# Substitutions in a nanobody against a Paracoccus DUF2846 protein

The target is a DUF2846 domain-containing protein from Paracoccus, possibly a single domain of it: MFRLIALLLMIATALPARADDRPQAGLMWNRSGLPATLPLVVRTMAGRDHAVFLSDAEGRDIMAGYIRGGDLFRLLVPPGTWRVRFAHGRTWQGEGKLFGPATEWTLIERPMAFGAGIARRHGHIIRLIESDGRMQVASIGPMDQCQALMVTTEVSDLDDERDTPNRLPAPALRRLEIDLETRSRVCG

The starting binder is a nanobody (VHH): EVQLVESGGGVVQPGGSLRLSCAASGFTSSRDIMYWYRQAAGIERELIAAILSDGATFYVDSVKGRFTISRDNSENTMYLQMNSLRAEDTGLYYCARFKVSGVIYVGRGNDIWGQGTLVTVSS

Predicted complex (target, then binder):
């Protein structure tokens, strides 16, 4: 009897965490029907993972993402005013159960506006901490991206090495070639 | 003194309804996010619903569509209407207020819990 109990306890203590069931960080799904172009950055401490949910004014979830705690997290979200909330935990059990009965929630009180302006995309950064055993919002701030039209120019001589014999060998005319490129970067 | 007092718990058959109340005193509850938690035997308290200061509501999936949180600011009282009750809804129901943290840790001394009201769903 005691030998069987000891064996069961040793087996129970040897079971590994199911790290392979842990979702990839990033977008889980987008149900908004909208293109997602505006940054949401979330900074977290190691130790717990998180699911982030965005909802509309009617409380319908339009987007979800998975955050591996301690890693940089960036999610592109659709334009609109969205309410953000987080589920927190250690062991993911799927979308139906999240982190199980131990799931902790953080609700962002005010809706967050994501939008595009002239040469600027408005997003947000949220910092989450664990303090006294509870998840808390340390800060919420802007995370704007500036789009700049980058112009690359190349200059070549028209009368370069292919000059005709009846012309002077100096560059008399130059060709300007223009490439246009859109780039995104954090503003400021 | 700051207090939250729950009431309205009782015994109900599956499919039945109950309305829980959470009377706040010593503070204006409409300025805070107010929460309903439930605790089944042997399990830690779990969040089930919240009402934000602007009146927006949140529900966990297990109660969405069956439970409705509301607030009467003139009575400083929050409610939880529970419909289509199931055996797994049995537990001790608490209301709570936590300080909204937009910048810095608020500390445990700002958390307010009620004493709980028991809901039993059984045949």

The site comprises target strand residues Arg83, Arg85, Trp105, Leu107, Arg134, Gln136, Val137 and Ala138, and loop residues Ile108, Glu109, Pro111 and Asp132. Initially, the binder's CDR2 loop covers the patch around target Arg83, Leu107 and Glu109, flanked by CDR1 and framework residues, while CDR3 reaches target Asp132, Arg134 and Gln136. Numbering is sequential along each chain and follows no antibody scheme.

All structures and changes in binding come from computation, with nothing measured at the bench. Each mutant is built from, and compared with, the best design so far.

## Arginine 108 to proline and aspartate 111 to leucine

The predicted interaction between the target and this mutant suffers greatly. In the starting design, binder Arg108 hydrogen-bonds to the backbone of target Asp132, and binder Asp111 forms a salt bridge with target Arg134. Proline cannot donate that bond and leucine has no charge, so either loss could matter, although the mutant cannot be placed reliably on the target.

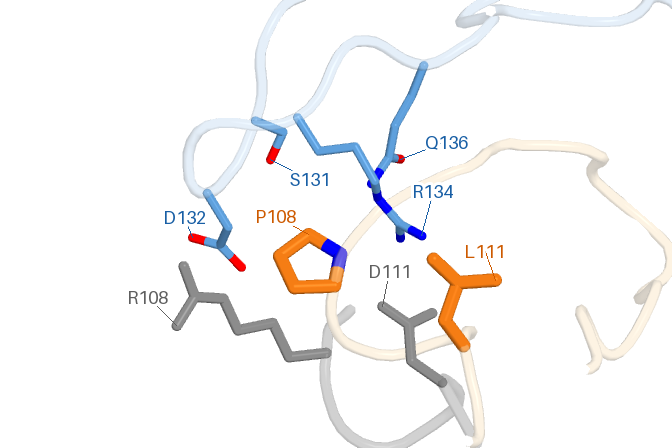
Arginine 108 to proline and aspartate 111 to leucine are overlaid on the earlier pose, with old side chains gray, new ones orange and target Ser131, Asp132, Arg134 and Gln136 blue. In every panel, a dashed line is a polar contact in that particular model; some don't hold up in repeat predictions, and the text doesn't count them.

## Aspartate 54 to tryptophan and valine 103 to glutamate

These substitutions are predicted to reduce affinity sharply. Binder Asp54 pairs with target Arg83, whereas binder Val103 only grazes target Val137, Ala138 and Ser139. No dependable arrangement emerges for the mutant. Replacing a charge partner with a bulky ring is a plausible cause, as is bringing an acid beside largely nonpolar residues.

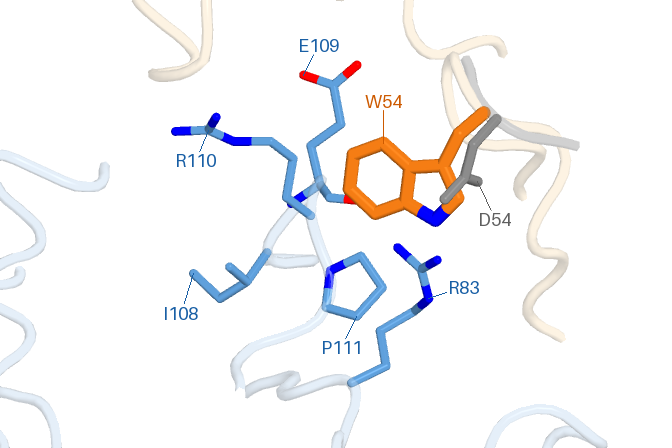
Aspartate 54 to tryptophan is overlaid near target Arg83, Glu109 and Pro111.

## Serine 53 to asparagine and phenylalanine 58 to tyrosine

For this mutant, computed binding is far lower. Binder Ser53 hydrogen-bonds to target Glu109, and binder Phe58 rests against target Arg85, Trp105 and Leu107. The new contacts are uncertain, but the longer asparagine may misplace the hydrogen bond, or the tyrosine hydroxyl may fit poorly in a snug patch.

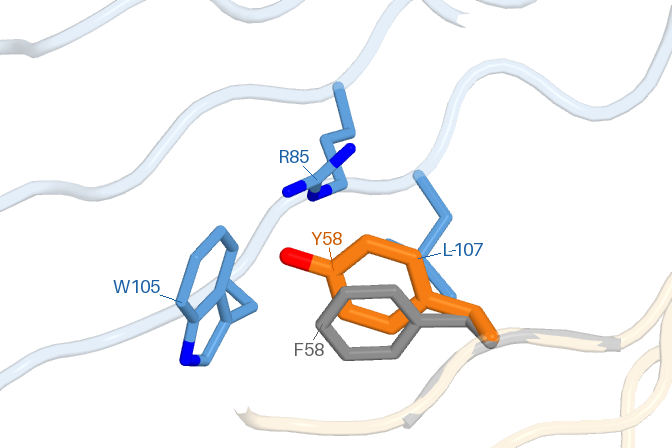
Phenylalanine 58 to tyrosine is overlaid beside target Arg85, Trp105 and Leu107.

## Serine 53 to histidine and serine 101 to tyrosine

The modelled interaction suffers severely with this pair, and the binder finds no convincing placement. Histidine may be too large to reproduce the bond from binder Ser53 to target Glu109. Binder Ser101 has no stable contact to lose, although a tyrosine there could crowd CDR3.

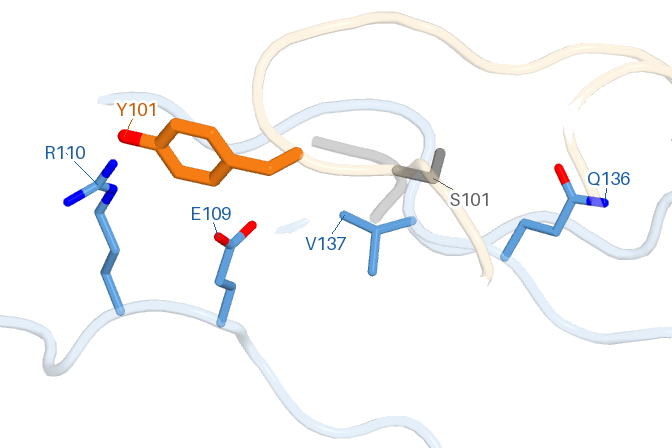
Serine 101 to tyrosine is shown with target Glu109, Arg110, Gln136 and Val137.

## Isoleucine 104 to arginine and tyrosine 105 to asparagine

Compared with the starting design, these substitutions are predicted to enhance affinity. Beforehand, binder Ile104 brushes target Val137 and Ala138, while binder Tyr105 lies against target Ser131 and Gln136 and hydrogen-bonds to target Asp132. Neither new residue keeps a steady contact, but binder Tyr35 gains packing against target Leu107. The more polar pair may favor solvent and let the binder settle differently, although the local contacts do not explain the gain. Both substitutions are carried forward.

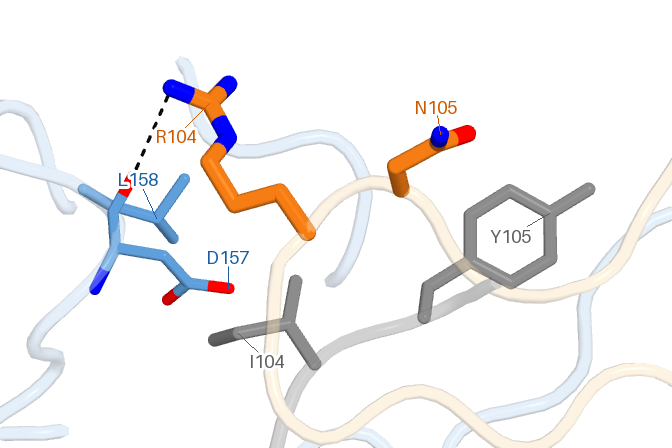
Isoleucine 104 to arginine and tyrosine 105 to asparagine are shown in the new pose with target Asp157 and Leu158.

## Arginine 104 to tyrosine and aspartate 111 to glycine

For this mutant, predicted binding is lower than for the best design so far. Binder Tyr104 makes light contact with target Val137, Ala138 and Ser139, where arginine has no steady partner, and glycine removes the salt bridge to target Arg134. The binder shifts, and its Tyr35 loses its packing on target Leu107. The glancing aromatic contact probably cannot repay these losses.

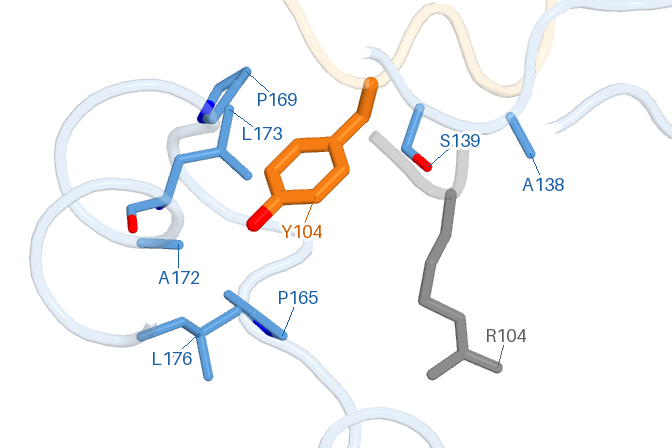
Arginine 104 to tyrosine is shown in the new pose with target residues including Ala138 and Ser139.

## Valine 100 to serine and asparagine 105 to tyrosine

The predicted interaction with the target benefits from these substitutions. Binder position 100 has no persistent contact as either valine or serine. The restored Tyr105 skims target Val137 and Ala138, unlike the asparagine, but does not recover its original partners. So little contact hardly explains the result, and an effect on the shape of CDR3 is possible. Both substitutions join Arg104 in the best design so far.

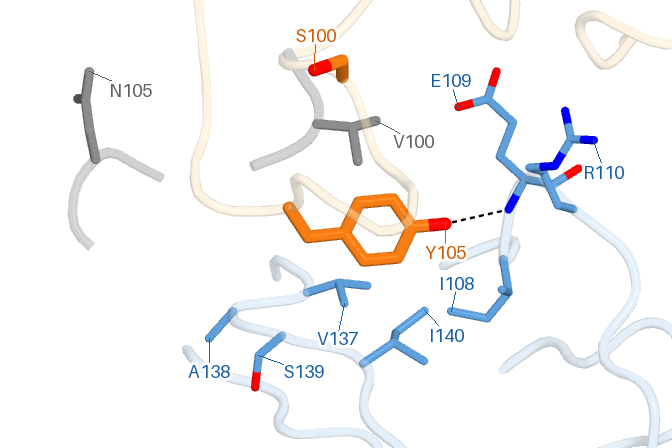
Valine 100 to serine and asparagine 105 to tyrosine are shown in the new pose with target Glu109, Val137 and Ala138.

## Leucine 52 to histidine and phenylalanine 58 to valine

Relative to that design, this pair is expected to reduce affinity. Binder Leu52 packs against target Arg83 and Glu109; histidine keeps the packing on the glutamate and hydrogen-bonds to both its backbone and the arginine. However, binder Ser53 loses its own bond to that glutamate, and binder Val58 reaches target Leu107 but no longer Arg85 or Trp105. The new polar contacts apparently fail to offset the lost bond and aromatic packing.

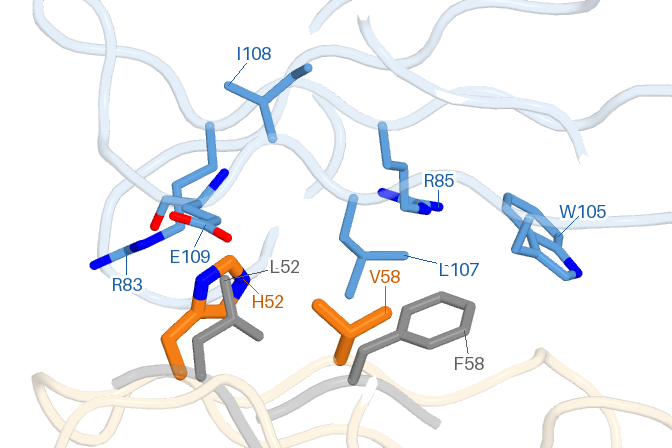
Leucine 52 to histidine and phenylalanine 58 to valine are shown with target Arg83, Arg85, Trp105, Leu107 and Glu109.

## Tyrosine 105 to serine and aspartate 111 to leucine

For this combination, modelled binding is much lower, with no trustworthy bound structure. Serine removes the ring that skims target Val137 and Ala138, and leucine cannot form a salt bridge with target Arg134. The charge pair looks the greater loss, but the two effects are not separated.

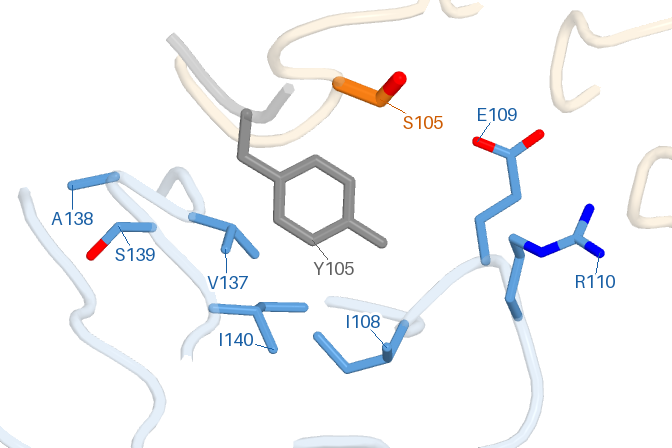
Tyrosine 105 to serine is overlaid near target Val137, Ala138 and Ser139.

## Isoleucine 33 to arginine and valine 106 to tryptophan

The computed interaction between the target and this mutant suffers heavily. In the best design so far, binder Ile33 lies against target Leu107 and Glu109, and binder Val106 just reaches target Ala138. The mutant's position is unresolved. Arginine might pair with the glutamate in principle, but it probably suits the leucine poorly, and tryptophan may need more room than is available.

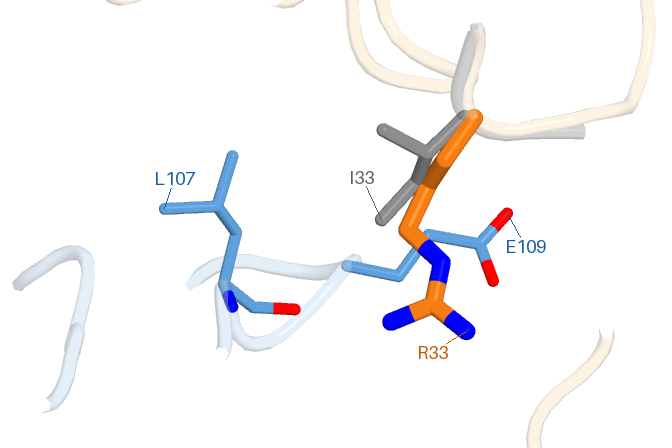
Isoleucine 33 to arginine is overlaid beside target Leu107 and Glu109.

## Tyrosine 35 to phenylalanine and serine 53 to glycine

These substitutions are predicted to reduce affinity greatly and leave the binding geometry uncertain. Each removes a hydroxyl. Binder Tyr35 by now only grazes target Leu107, whereas binder Ser53 bonds to target Glu109. Losing that bond, perhaps with added flexibility in CDR2, is the more direct explanation, although the phenylalanine may contribute.

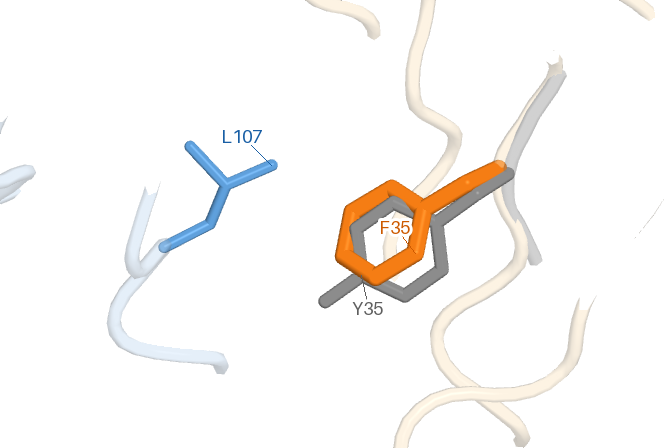
Tyrosine 35 to phenylalanine is overlaid beside target Leu107.

## Phenylalanine 98 to tyrosine and aspartate 111 to alanine

For this mutant, expected binding is far lower. In the best design so far, target Arg134 is held by both the ring of binder Phe98 and the charge of binder Asp111. Neither replacement maintains a contact. The binder also moves, losing the packing of its Ile33 on target Leu107 and the salt bridge from its Lys99 to target Asp132. Holding the arginine thus seems to help position the wider interface.

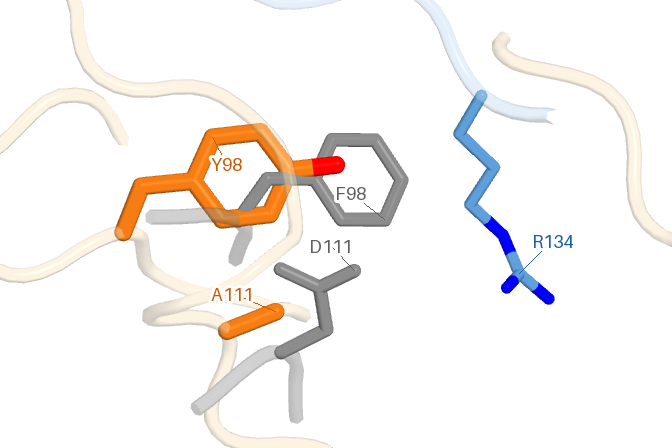
Phenylalanine 98 to tyrosine and aspartate 111 to alanine are shown with target Arg134.

## Serine 53 to glycine and aspartate 111 to leucine

The predicted interaction suffers badly with these substitutions, and no reliable complex results. Glycine lacks the hydroxyl that bonds to target Glu109, and leucine lacks the carboxylate that pairs with target Arg134. CDR2 and CDR3 presumably each lose a polar anchor.

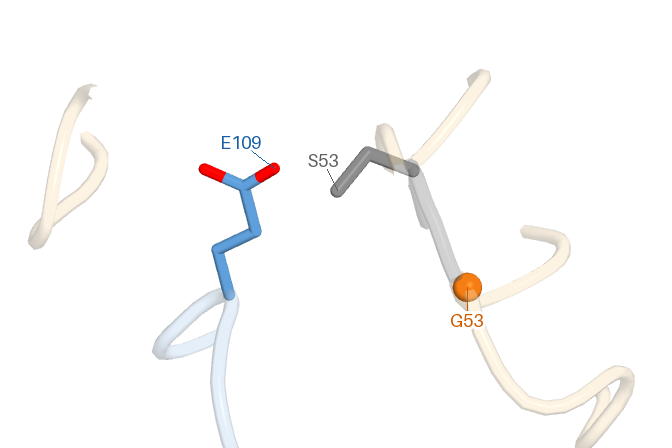
Serine 53 to glycine is shown with target Glu109.

## Phenylalanine 58 to arginine and tyrosine 105 to serine

Compared with the best design so far, this pair is predicted to reduce affinity steeply. The mutant's contacts cannot be assigned, but arginine would put a positive charge near target Arg85 and replace the ring that covers target Trp105 and Leu107. That mismatch may matter more than losing the light touch of binder Tyr105 on target Val137 and Ala138.

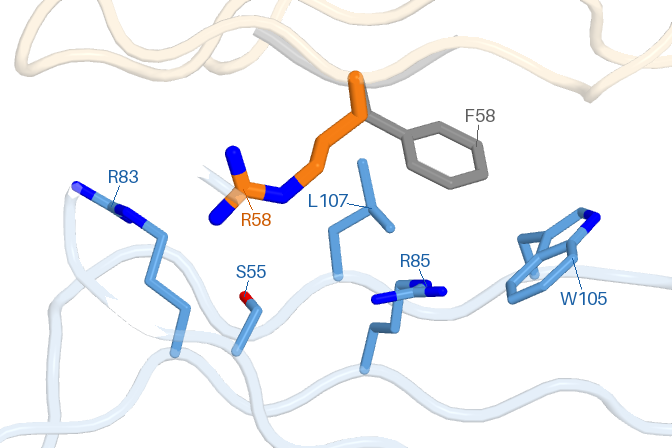
Phenylalanine 58 to arginine is overlaid near target Arg83, Arg85, Trp105 and Leu107.

## Tyrosine 105 to serine and aspartate 111 to isoleucine

For this pair, computed binding is much lower. Binder Ser105 gives up the slight contact with target Val137 and Ala138, and binder Ile111 merely brushes target Arg134 in place of a salt bridge. Binder Ser100 gains a hydrogen bond to target Glu109, but binder Ala56 and Lys99 lose their respective contacts with target Arg83 and Asp132. A nonpolar side chain appears to be a poor replacement for the acid.

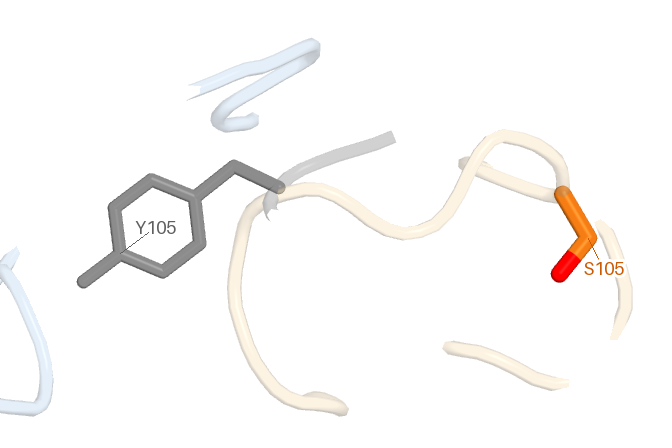
Tyrosine 105 to serine is shown in the new pose, with no target residue near enough to draw.

## Aspartate 54 to glutamate and serine 101 to tyrosine

The modelled interaction between the target and this mutant suffers greatly, leaving no credible placement. Glutamate keeps the charge that pairs with target Arg83 but is longer, which may spoil the geometry. However, tyrosine again replaces binder Ser101, which has no steady contact, and its bulk could equally be responsible.

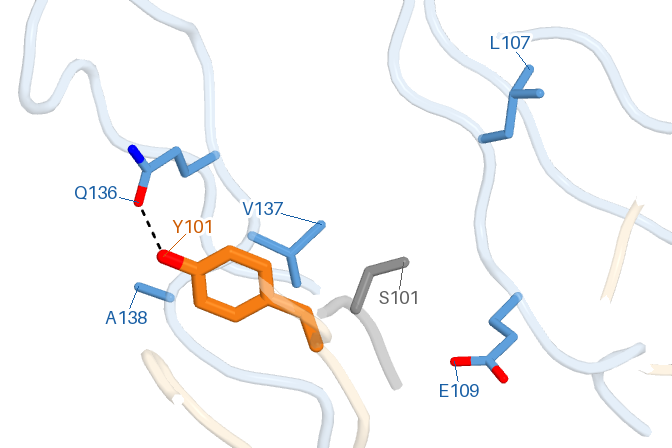
Serine 101 to tyrosine is shown with target Leu107, Glu109, Gln136, Val137 and Ala138.

## Isoleucine 33 to aspartate and alanine 50 to isoleucine

These substitutions are expected to reduce affinity by a wide margin. Binder Ile33 sits against target Leu107 and Glu109, and binder Ala50 lightly touches the same leucine. Without a dependable structure the reasons are tentative: aspartate would trade nonpolar packing for repulsion from the glutamate, and isoleucine could overfill the space at position 50.

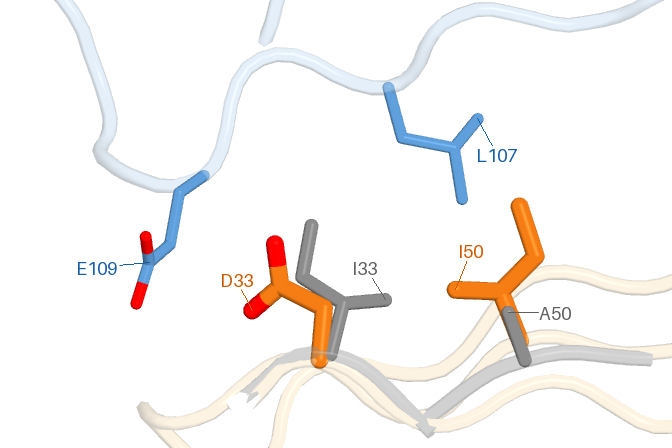
Isoleucine 33 to aspartate and alanine 50 to isoleucine are overlaid beside target Leu107 and Glu109.

## Valine 106 to tryptophan and aspartate 111 to glycine

For this mutant, predicted binding is far lower. Binder Val106 grazes target Ala138, but tryptophan finds no lasting partner despite its size. Glycine abolishes the salt bridge to target Arg134, and the bridge from binder Lys99 to target Asp132 also disappears. The two neighboring charge pairs may support each other.

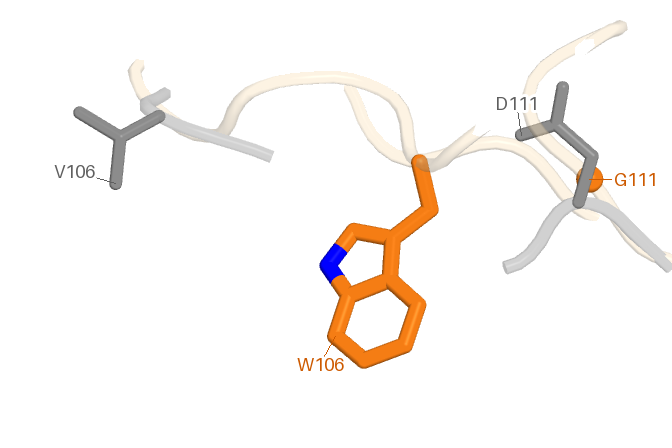
Valine 106 to tryptophan and aspartate 111 to glycine are shown in the new pose, with no target residue near enough to draw.

## The best design and what the predictions favor

The best design overall carries valine 100 to serine and isoleucine 104 to arginine, with Tyr105 restored: EVQLVESGGGVVQPGGSLRLSCAASGFTSSRDIMYWYRQAAGIERELIAAILSDGATFYVDSVKGRFTISRDNSENTMYLQMNSLRAEDTGLYYCARFKSSGVRYVGRGNDIWGQGTLVTVSS

It is predicted to bind far better than the starting design, and its modelled interface is moderately confident. Neither changed residue makes a steady target contact, so their joint effect is probably indirect, perhaps through the conformation of CDR3.

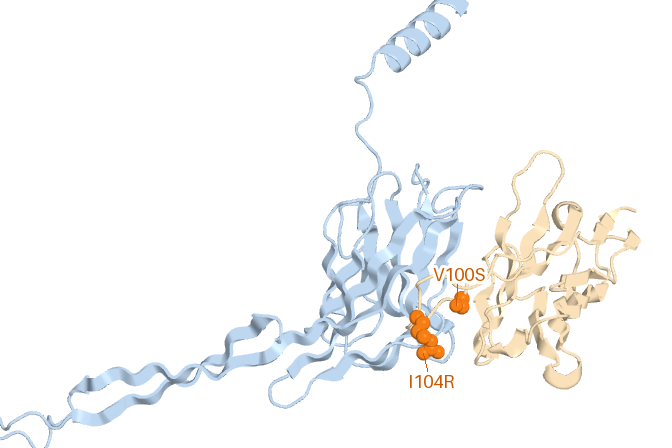
The whole final complex is shown with the target pale blue, the binder pale orange and the side chains that differ from the start as orange spheres.

The predictions favor a binder that combines nonpolar packing with matched polar partners. Binder Phe58 supplies an aromatic ring for target Arg85, Trp105 and Leu107. Aliphatic binder residues surround it: Leu47 on target Trp105, Ile33 on target Leu107 and Glu109, Leu52 on target Arg83 and Glu109, and Ala56 on target Arg83. Binder Ser53 offers a small hydrogen-bond donor to target Glu109, and binder Asp54 an acid to target Arg83. In CDR3, aromatic Phe98 and acidic Asp111 hold target Arg134, while the binder's basic Lys99 pairs with target Asp132.

Because the substitutions come in pairs, preferences at single positions remain inferences. The most consistent is to keep binder Asp111, since every mutant lacking it has lower predicted binding. The predictions also argue against replacing binder Ser53, Asp54 or Phe58, even conservatively, against charge at position 33, and against added bulk at positions 50, 101 and 106. They favor leaving the main contacts intact, with polar side chains at binder positions 100 and 104.